# Nanobody substitutions against a bacterial SnoaL-like protein

The target, a bacterial SnoaL-like domain-containing protein: MQTNKDILIRANEAVAAGRYEEFLSYCDDDSVWTFVGDEVLEGKVAIRSYMEKTYIEPPIFDVEQLVGEGDYVTAVGKITLTDAHKKSTVYDYCDIWRVKEGKLFTLKAFVIENK

The starting binder, a 126-residue nanobody: AVQLQASGGGFVQPGGSLRLSCAASGFPISRHPVGWFRQAPGKEREFVSAIDRSGGTTYYADSVKGRFTISRDNSKNTVYLQMNSLRAEDTATYYCARIPRLVPAVSVDESMYSVWGQGTQVTVSS

The predicted pose of the binder on its target:
């Protein structure tokens, strides 16, 4: 039996491997990503463009907790992003996903730089 | 609401100076690279200058290099463009914009910018 947690785990495995079109296949066509205090991305075109600009190298996820309830899956942990100068930054993150009909539909993300 | 407000434009004689301000509201500008662009009547918008989050890396279009200085004052949530030795060809509407926080690059490419301020008019005329 596939759970909403399993859907997110598989989608994030695709992202971490640099298989971004496979990741997008887990997303609803009308997906909306909200980076709290930052950006709102509406639809796969905006999401794809953001991923291409942000992920110079595939992100590294260190998932500390994964909590599922109803249509929601929340991942808490650390994400590492690498810039064009090969410098890595570790962020604490909390991603609140809503799953709709087996697809990742919305993301509300808190991404906090550890300084 | 996330907004940028460009100000400080005006009329100035050739050789004069102006300082433009790009003030952020609704977010800390310290988290974003910022760029200035300009558009003269009948022309495409062109890159002028950009500054990274820390202020340690700055970029200038060749046409303004040595005359314009970009800077940031994060305590005032503001980025500045000091324009010296102004010329008639600097006449344009000037816009400021930010790059999304997690995008790891400063760029001359306007497509990399996600939030744009209203323009401020600079007119250099004798």
């Amino acid at each position: 039996m596939q759970t909403n947690k399993d859907i997110l785990i598989r989608a994030n495995e695709a992202v971490a491997a640099g298989r971004y079109e496979e990741f997008l296949s887990y997303c609803d066509d009308d997906s909306v990503w909200t980076f709290v205090g930052d950006e709102v991305l509406e639809g796969k075109v905006a999401i794809r463009s953001y991923m291409e600009k942000t992920y110079i190298e595939p992100p590294i996820f260190d998932v500390e907790q994964l909590v599922g309830e109803g249509d929601y899956v929340t991942a808490v942990g650390k994400i590492t992003l690498t810039d064009a100068h090969k410098k890595s930054t570790v962020y604490d993150y909390c991603d609140i996903w809503r799953v709709k009909e087996g697809k990742l539909f919305t993301l509300k993300a808190f991404v906090i730089e550890n300084k | 609401a996330v907004q940028l407000q460009a100000s400080g434009g005006g009329f100035v004689q050739p050789g004069g100076s102006l300082r433009l301000s790009c003030a952020a509201s609704g977010f800390p500008i310290s988290r974003h690279p910022v760029g200035w662009f300009r558009q003269a009547p009948g022309k495409e918008r062109e890159f002028v200058s950009a500054i990274d989050r820390s202020g340690g890396t700055t970029y200038y279009a060749d046409s303004v290099k040595g005359r314009f200085t970009i800077s940031r004052d994060n305590s005032k949530n503001t980025v500045y463009l000091q324009m010296n030795s102004l010329r008639a060809e600097d006449t344009a509407t000037y816009y400021c914009a930010r790059i999304p926080r997690l995008v790891p690059a400063v760029s001359v490419d306007e497509s990399m910018y996600s939030v744009w301020g209203q323009g401020t008019q600079v007119t250099v005329s004798s």

Residues are numbered sequentially along each chain, not by an antibody scheme. Nothing here is measured: both structures and outcomes are computed predictions.

The site combines a target helix carrying Tyr50, Lys53 and Thr54 with neighbouring strands and loops. The target's Phe35, Leu81, Tyr91 and Val111 offer a hydrophobic patch, while its Asp38, Glu39 and Glu113 supply negative charge. The binder engages mostly through CDR3, where Arg98 forms salt bridges to target Asp38 and Glu39. From CDR2, Arg53 pairs with target Glu113.

1. In the P104R variant, predicted recognition of the target is far better. The CDR3 proline rests against target Thr54, Ile56 and Asp83. Arginine instead lies along target Thr89, hydrogen-bonds to it and Tyr91, and forms a salt bridge with Glu113, while binder Val103 gains contact with target Thr54. Reaching these polar partners probably explains the gain, and this variant becomes the working design.

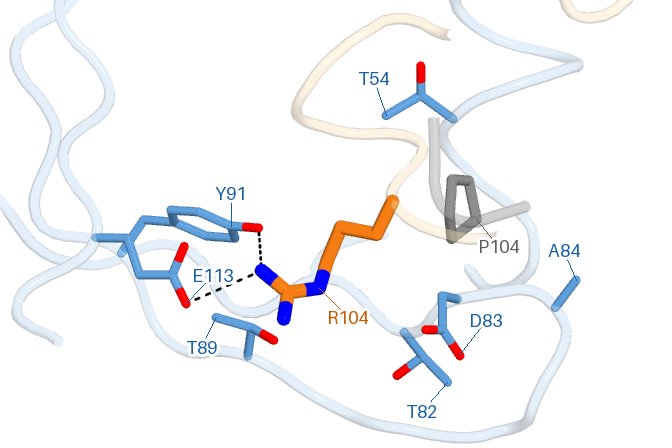
P104R near target Thr54, Asp83, Thr89, Tyr91 and Glu113, with the old side chain gray, the new one orange and target residues blue. These views use one predicted model apiece and draw its polar contacts as dashes; the text follows the consensus of the predictions, so the two can differ.

2. Against the working design, the H32K variant loses heavily on predicted affinity. His32, in CDR1, only grazes target Asp38. Lysine might seem a natural partner for that acid, yet the binder can no longer be placed reliably. So slight a contact does not explain the loss, and histidine stays.

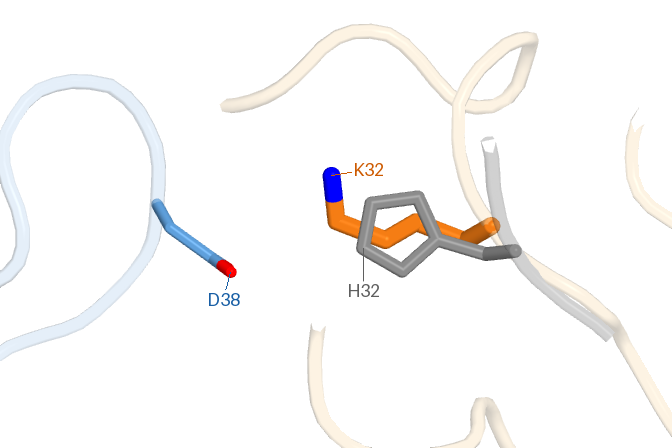
H32K beside target Asp38.

3. In this model, Y113V appears to leave the binder much worse at binding. Tyr113 in CDR3 merely brushes target Lys53, and valine finds no lasting partner. The pose shifts, however: binder Arg104 trades its packing against target Thr89 and its salt bridge to Glu113 for contacts with Lys53, Thr54 and Ile56, and binder Val103 leaves target Thr54. The tyrosine, which is kept, may support the loop's shape.

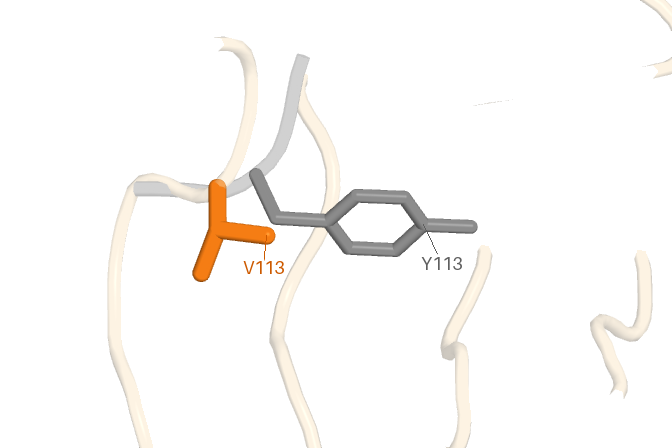
Y113V, with the old binder laid onto the new pose and no target residue close enough to draw.

4. Comparing L102K with the working design, the predicted binding advantage lies with the working design by a wide margin. Leu102 in CDR3 nestles among target Phe35, Leu81, Tyr91 and Val111. With lysine, no dependable pose emerges, probably because burying a charge in this patch is costly.

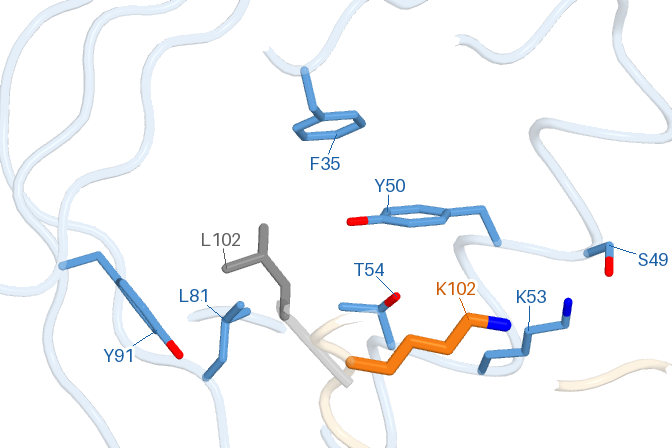
L102K laid onto the earlier pose, near target Phe35, Tyr50, Leu81 and Tyr91.

5. What Y113W does to modelled binding is weaken it sharply. The binder's light touch on target Lys53 disappears, and tryptophan establishes nothing stable in its place. The contacts explain little, but with both a smaller and a larger replacement faring badly, the loop may need tyrosine's particular shape.

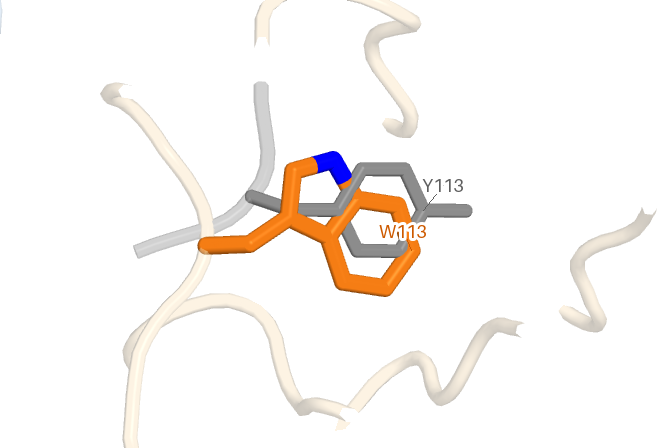
Y113W, with no target residue near enough to show.

6. Following P100G, the binder is expected to bind far less tightly. Pro100 in CDR3 sits against target Glu39 and Tyr50, whereas the glycine variant's placement is uncertain. Glycine removes both the ring's packing surface and its restraint on the backbone, and either could matter. Proline stays.

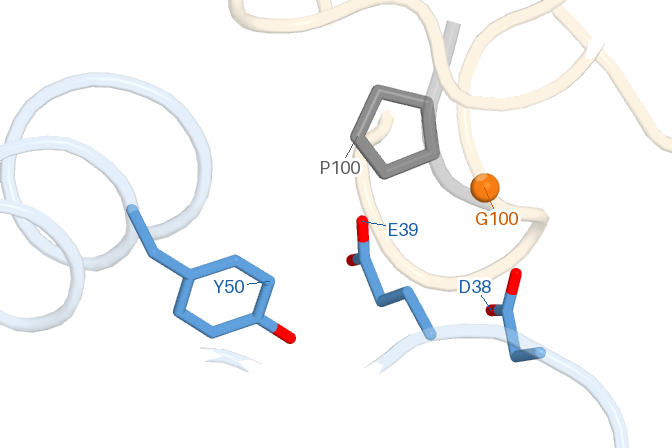
P100G beside target Asp38, Glu39 and Tyr50.

7. In the V103L variant, predicted recognition is much poorer. Val103 in CDR3 lies against Lys53 and Thr54 of the target helix, and leucine leaves the binding mode unresolved. A longer side chain without valine's branch next to the backbone may fit this spot badly.

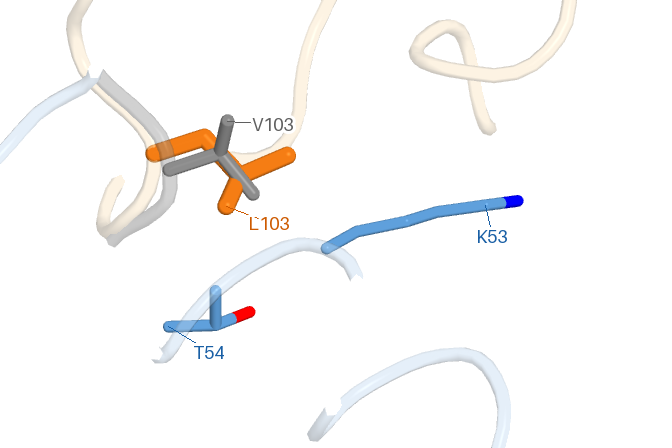
V103L beside target Lys53 and Thr54.

8. Against the working design, R101N loses badly on predicted affinity. Arg101 in CDR3 lies against target Asp38, forms a salt bridge with it, and hydrogen-bonds to the backbone of target Val111. Asparagine gives no trustworthy pose, perhaps because it is too short to occupy the same space.

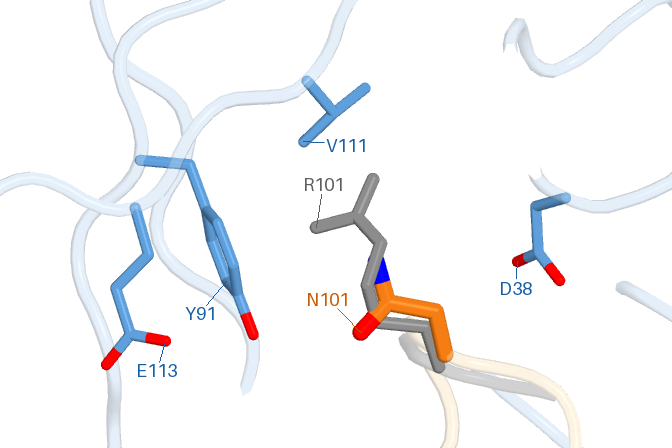
R101N among target Asp38, Tyr91, Val111 and Glu113.

9. In this model, R101Q appears to leave the binder worse at binding. Glutamine only skims target Asp38 and Val111, without arginine's salt bridge or hydrogen bond. The loss is smaller than with asparagine, suggesting that length helps, but the substitution is not kept.

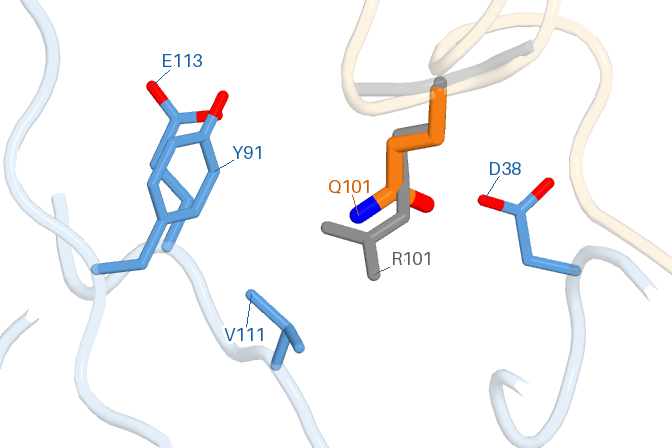
R101Q among target Asp38, Tyr91, Val111 and Glu113.

10. Between V103Y and the working design, computed binding strongly favors the working design. Tyrosine keeps valine's contacts with target Lys53 and Thr54 and adds Tyr50. However, binder Pro100 loses target Tyr50, and binder Leu102 loses target Leu81. The ring seems to make room for itself at its neighbours' expense.

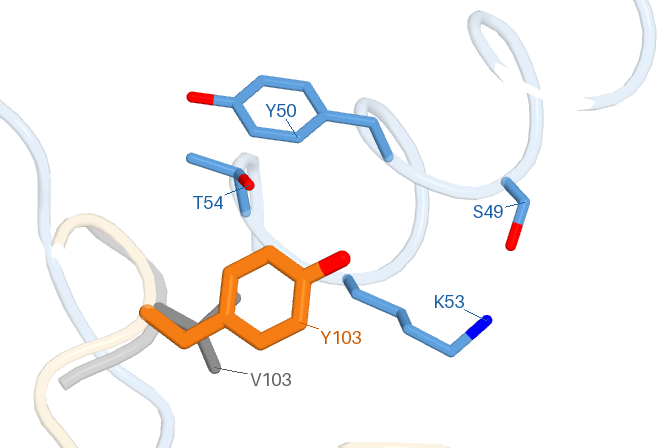
V103Y beside target Ser49, Tyr50, Lys53 and Thr54.

11. What R101M does to predicted binding is strengthen it. Arginine's salt bridge to target Asp38 and hydrogen bond to target Val111 go, and methionine's backbone hydrogen-bonds to Asp38. Given the asparagine and glutamine results, the position probably values a long, nonpolar stretch of side chain, which arginine's stem also offers, more than charge. Met101 joins Arg104 in the working design.

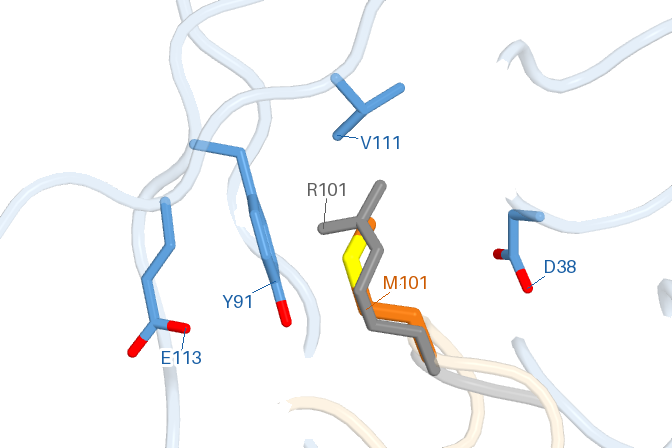
R101M among target Asp38, Tyr91, Val111 and Glu113.

12. Following S114D, the binder is predicted to hold the target far less tightly. Ser114 in CDR3 hydrogen-bonds to target Glu39, and with aspartate the complex cannot be modelled with confidence. Repulsion between the carboxylates is plausible, as is crowding by the larger side chain. Serine stays.

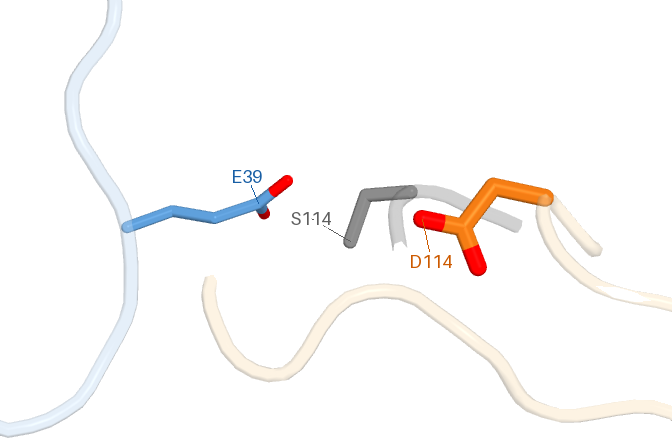
S114D beside target Glu39.

13. In the V115T variant, predicted recognition is essentially intact. At this CDR3 position, valine and the similarly shaped threonine both make only glancing contact with target Glu39, so the added hydroxyl seems to have little to do. The working design keeps valine.

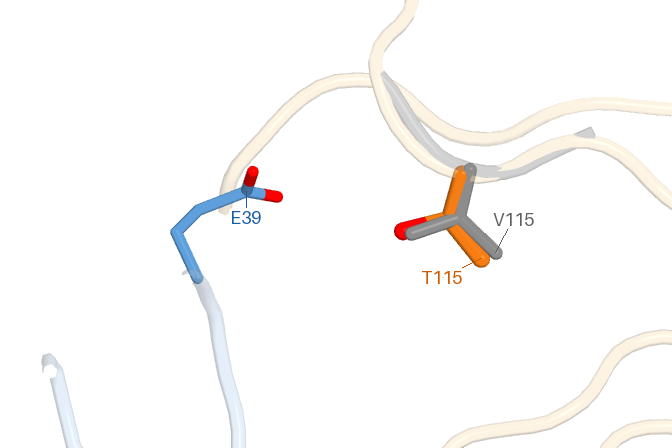
V115T beside target Glu39.

14. Against the working design, L102N loses by a long way on computed affinity. Leucine's fit among target Phe35, Leu81, Tyr91 and Val111 gives way to an uncertain pose. Since a neutral amide fares badly as well as lysine, the likely requirement is a hydrophobic side chain, beyond mere absence of charge.

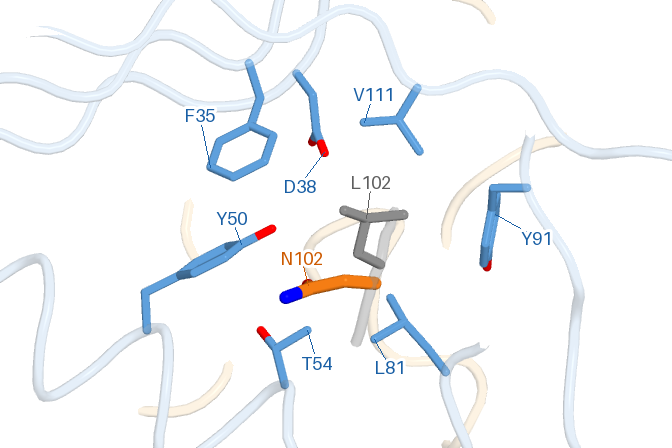
L102N laid onto the earlier pose, near target Phe35, Leu81, Tyr91 and Val111.

15. In this model, S114N appears to make the binder much worse at binding. Asparagine preserves the hydrogen bond to target Glu39, but binder Arg104 loses its hydrogen bond to target Tyr91. Together with the aspartate result, this suggests that serine's small size matters and that extra bulk disturbs the loop elsewhere.

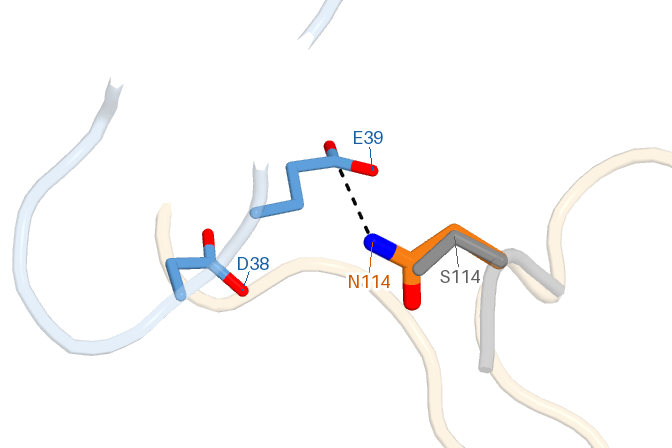
S114N beside target Asp38 and Glu39.

16. Comparing V103T with the working design, the predicted binding advantage goes to the variant. Valine's packing against target Lys53 and Thr54 is replaced by a hydrogen bond to Thr54, and binder Ala105 gains contact with target Ala84. Unlike leucine or tyrosine, threonine retains valine's compact, branched shape, which probably lets it add a polar bond without crowding. Thr103 is carried forward.

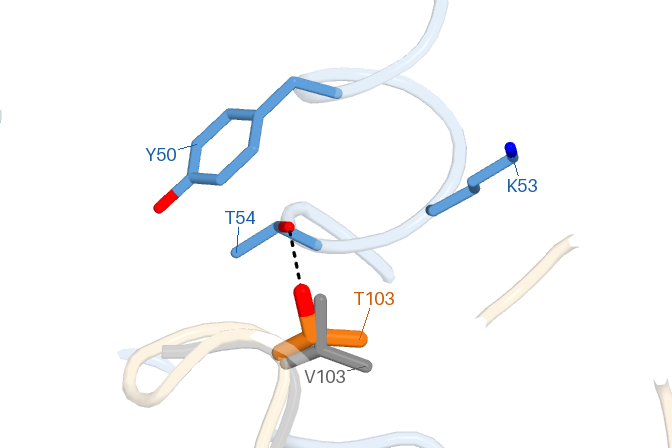
V103T beside target Tyr50, Lys53 and Thr54.

17. What M112Q does to modelled binding is weaken it. Met112 in CDR3 rests against target Lys53, which glutamine hardly reaches. Binder Pro100 and Thr103 pick up contact with that lysine, but binder Ser111 loses its backbone hydrogen bond to it, and binder Ala105 leaves target Ala84. Methionine, which is retained, may hold the lysine's hydrocarbon stem in position.

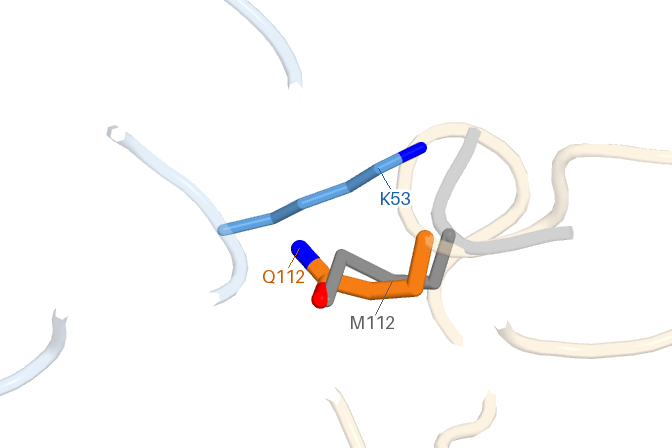
M112Q beside target Lys53.

The best design combines P104R, R101M and V103T. It is predicted to bind far better than the starting nanobody, and its interface is modelled with confidence.

Its sequence: AVQLQASGGGFVQPGGSLRLSCAASGFPISRHPVGWFRQAPGKEREFVSAIDRSGGTTYYADSVKGRFTISRDNSKNTVYLQMNSLRAEDTATYYCARIPMLTRAVSVDESMYSVWGQGTQVTVSS

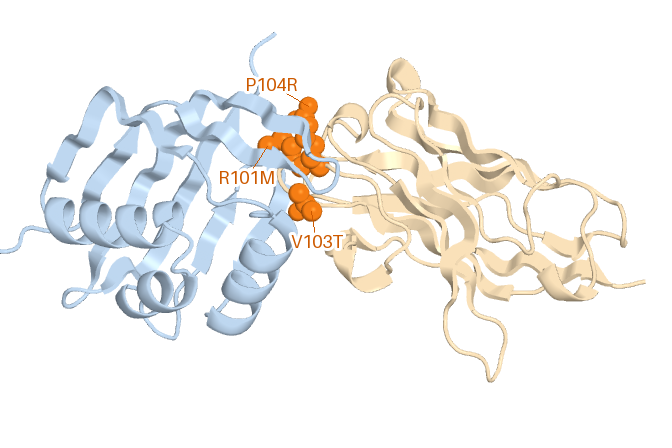
The final complex, with the target pale blue, the binder pale orange and the side chains changed by R101M, V103T and P104R as orange spheres.

Against this target, the predictions favor a CDR3 with a hydrophobic centre and well-placed polar groups around it. Binder Leu102 occupies the patch formed by target Phe35, Leu81, Tyr91 and Val111. Beside it, the binder does best with a rigid Pro100 against target Glu39 and Tyr50, and a long, nonpolar Met101, which in the final model also contacts target Val111. Along the target helix, the predictions favor the binder's compact Thr103 bonding to target Thr54, and its Met112 and Ser111 backbone holding target Lys53.

The target's acids are met by binder arginines: Arg98 at target Asp38 and Glu39, and Arg53 and Arg104 at target Glu113. Binder Arg104 also reaches the hydroxyls of target Thr89 and Tyr91. Small binder residues complete the interface, with Ser114 bonding to target Glu39 and Ala105 resting on the target loop from Asp83 to His85.

On the binder, the predictions argue against polar or charged residues at 102, glycine at 100, amides at 101 or 112, and added bulk at 103 or 114. They also favor keeping His32 and Tyr113, which scarcely meet the target yet are costly to replace in every variant tried.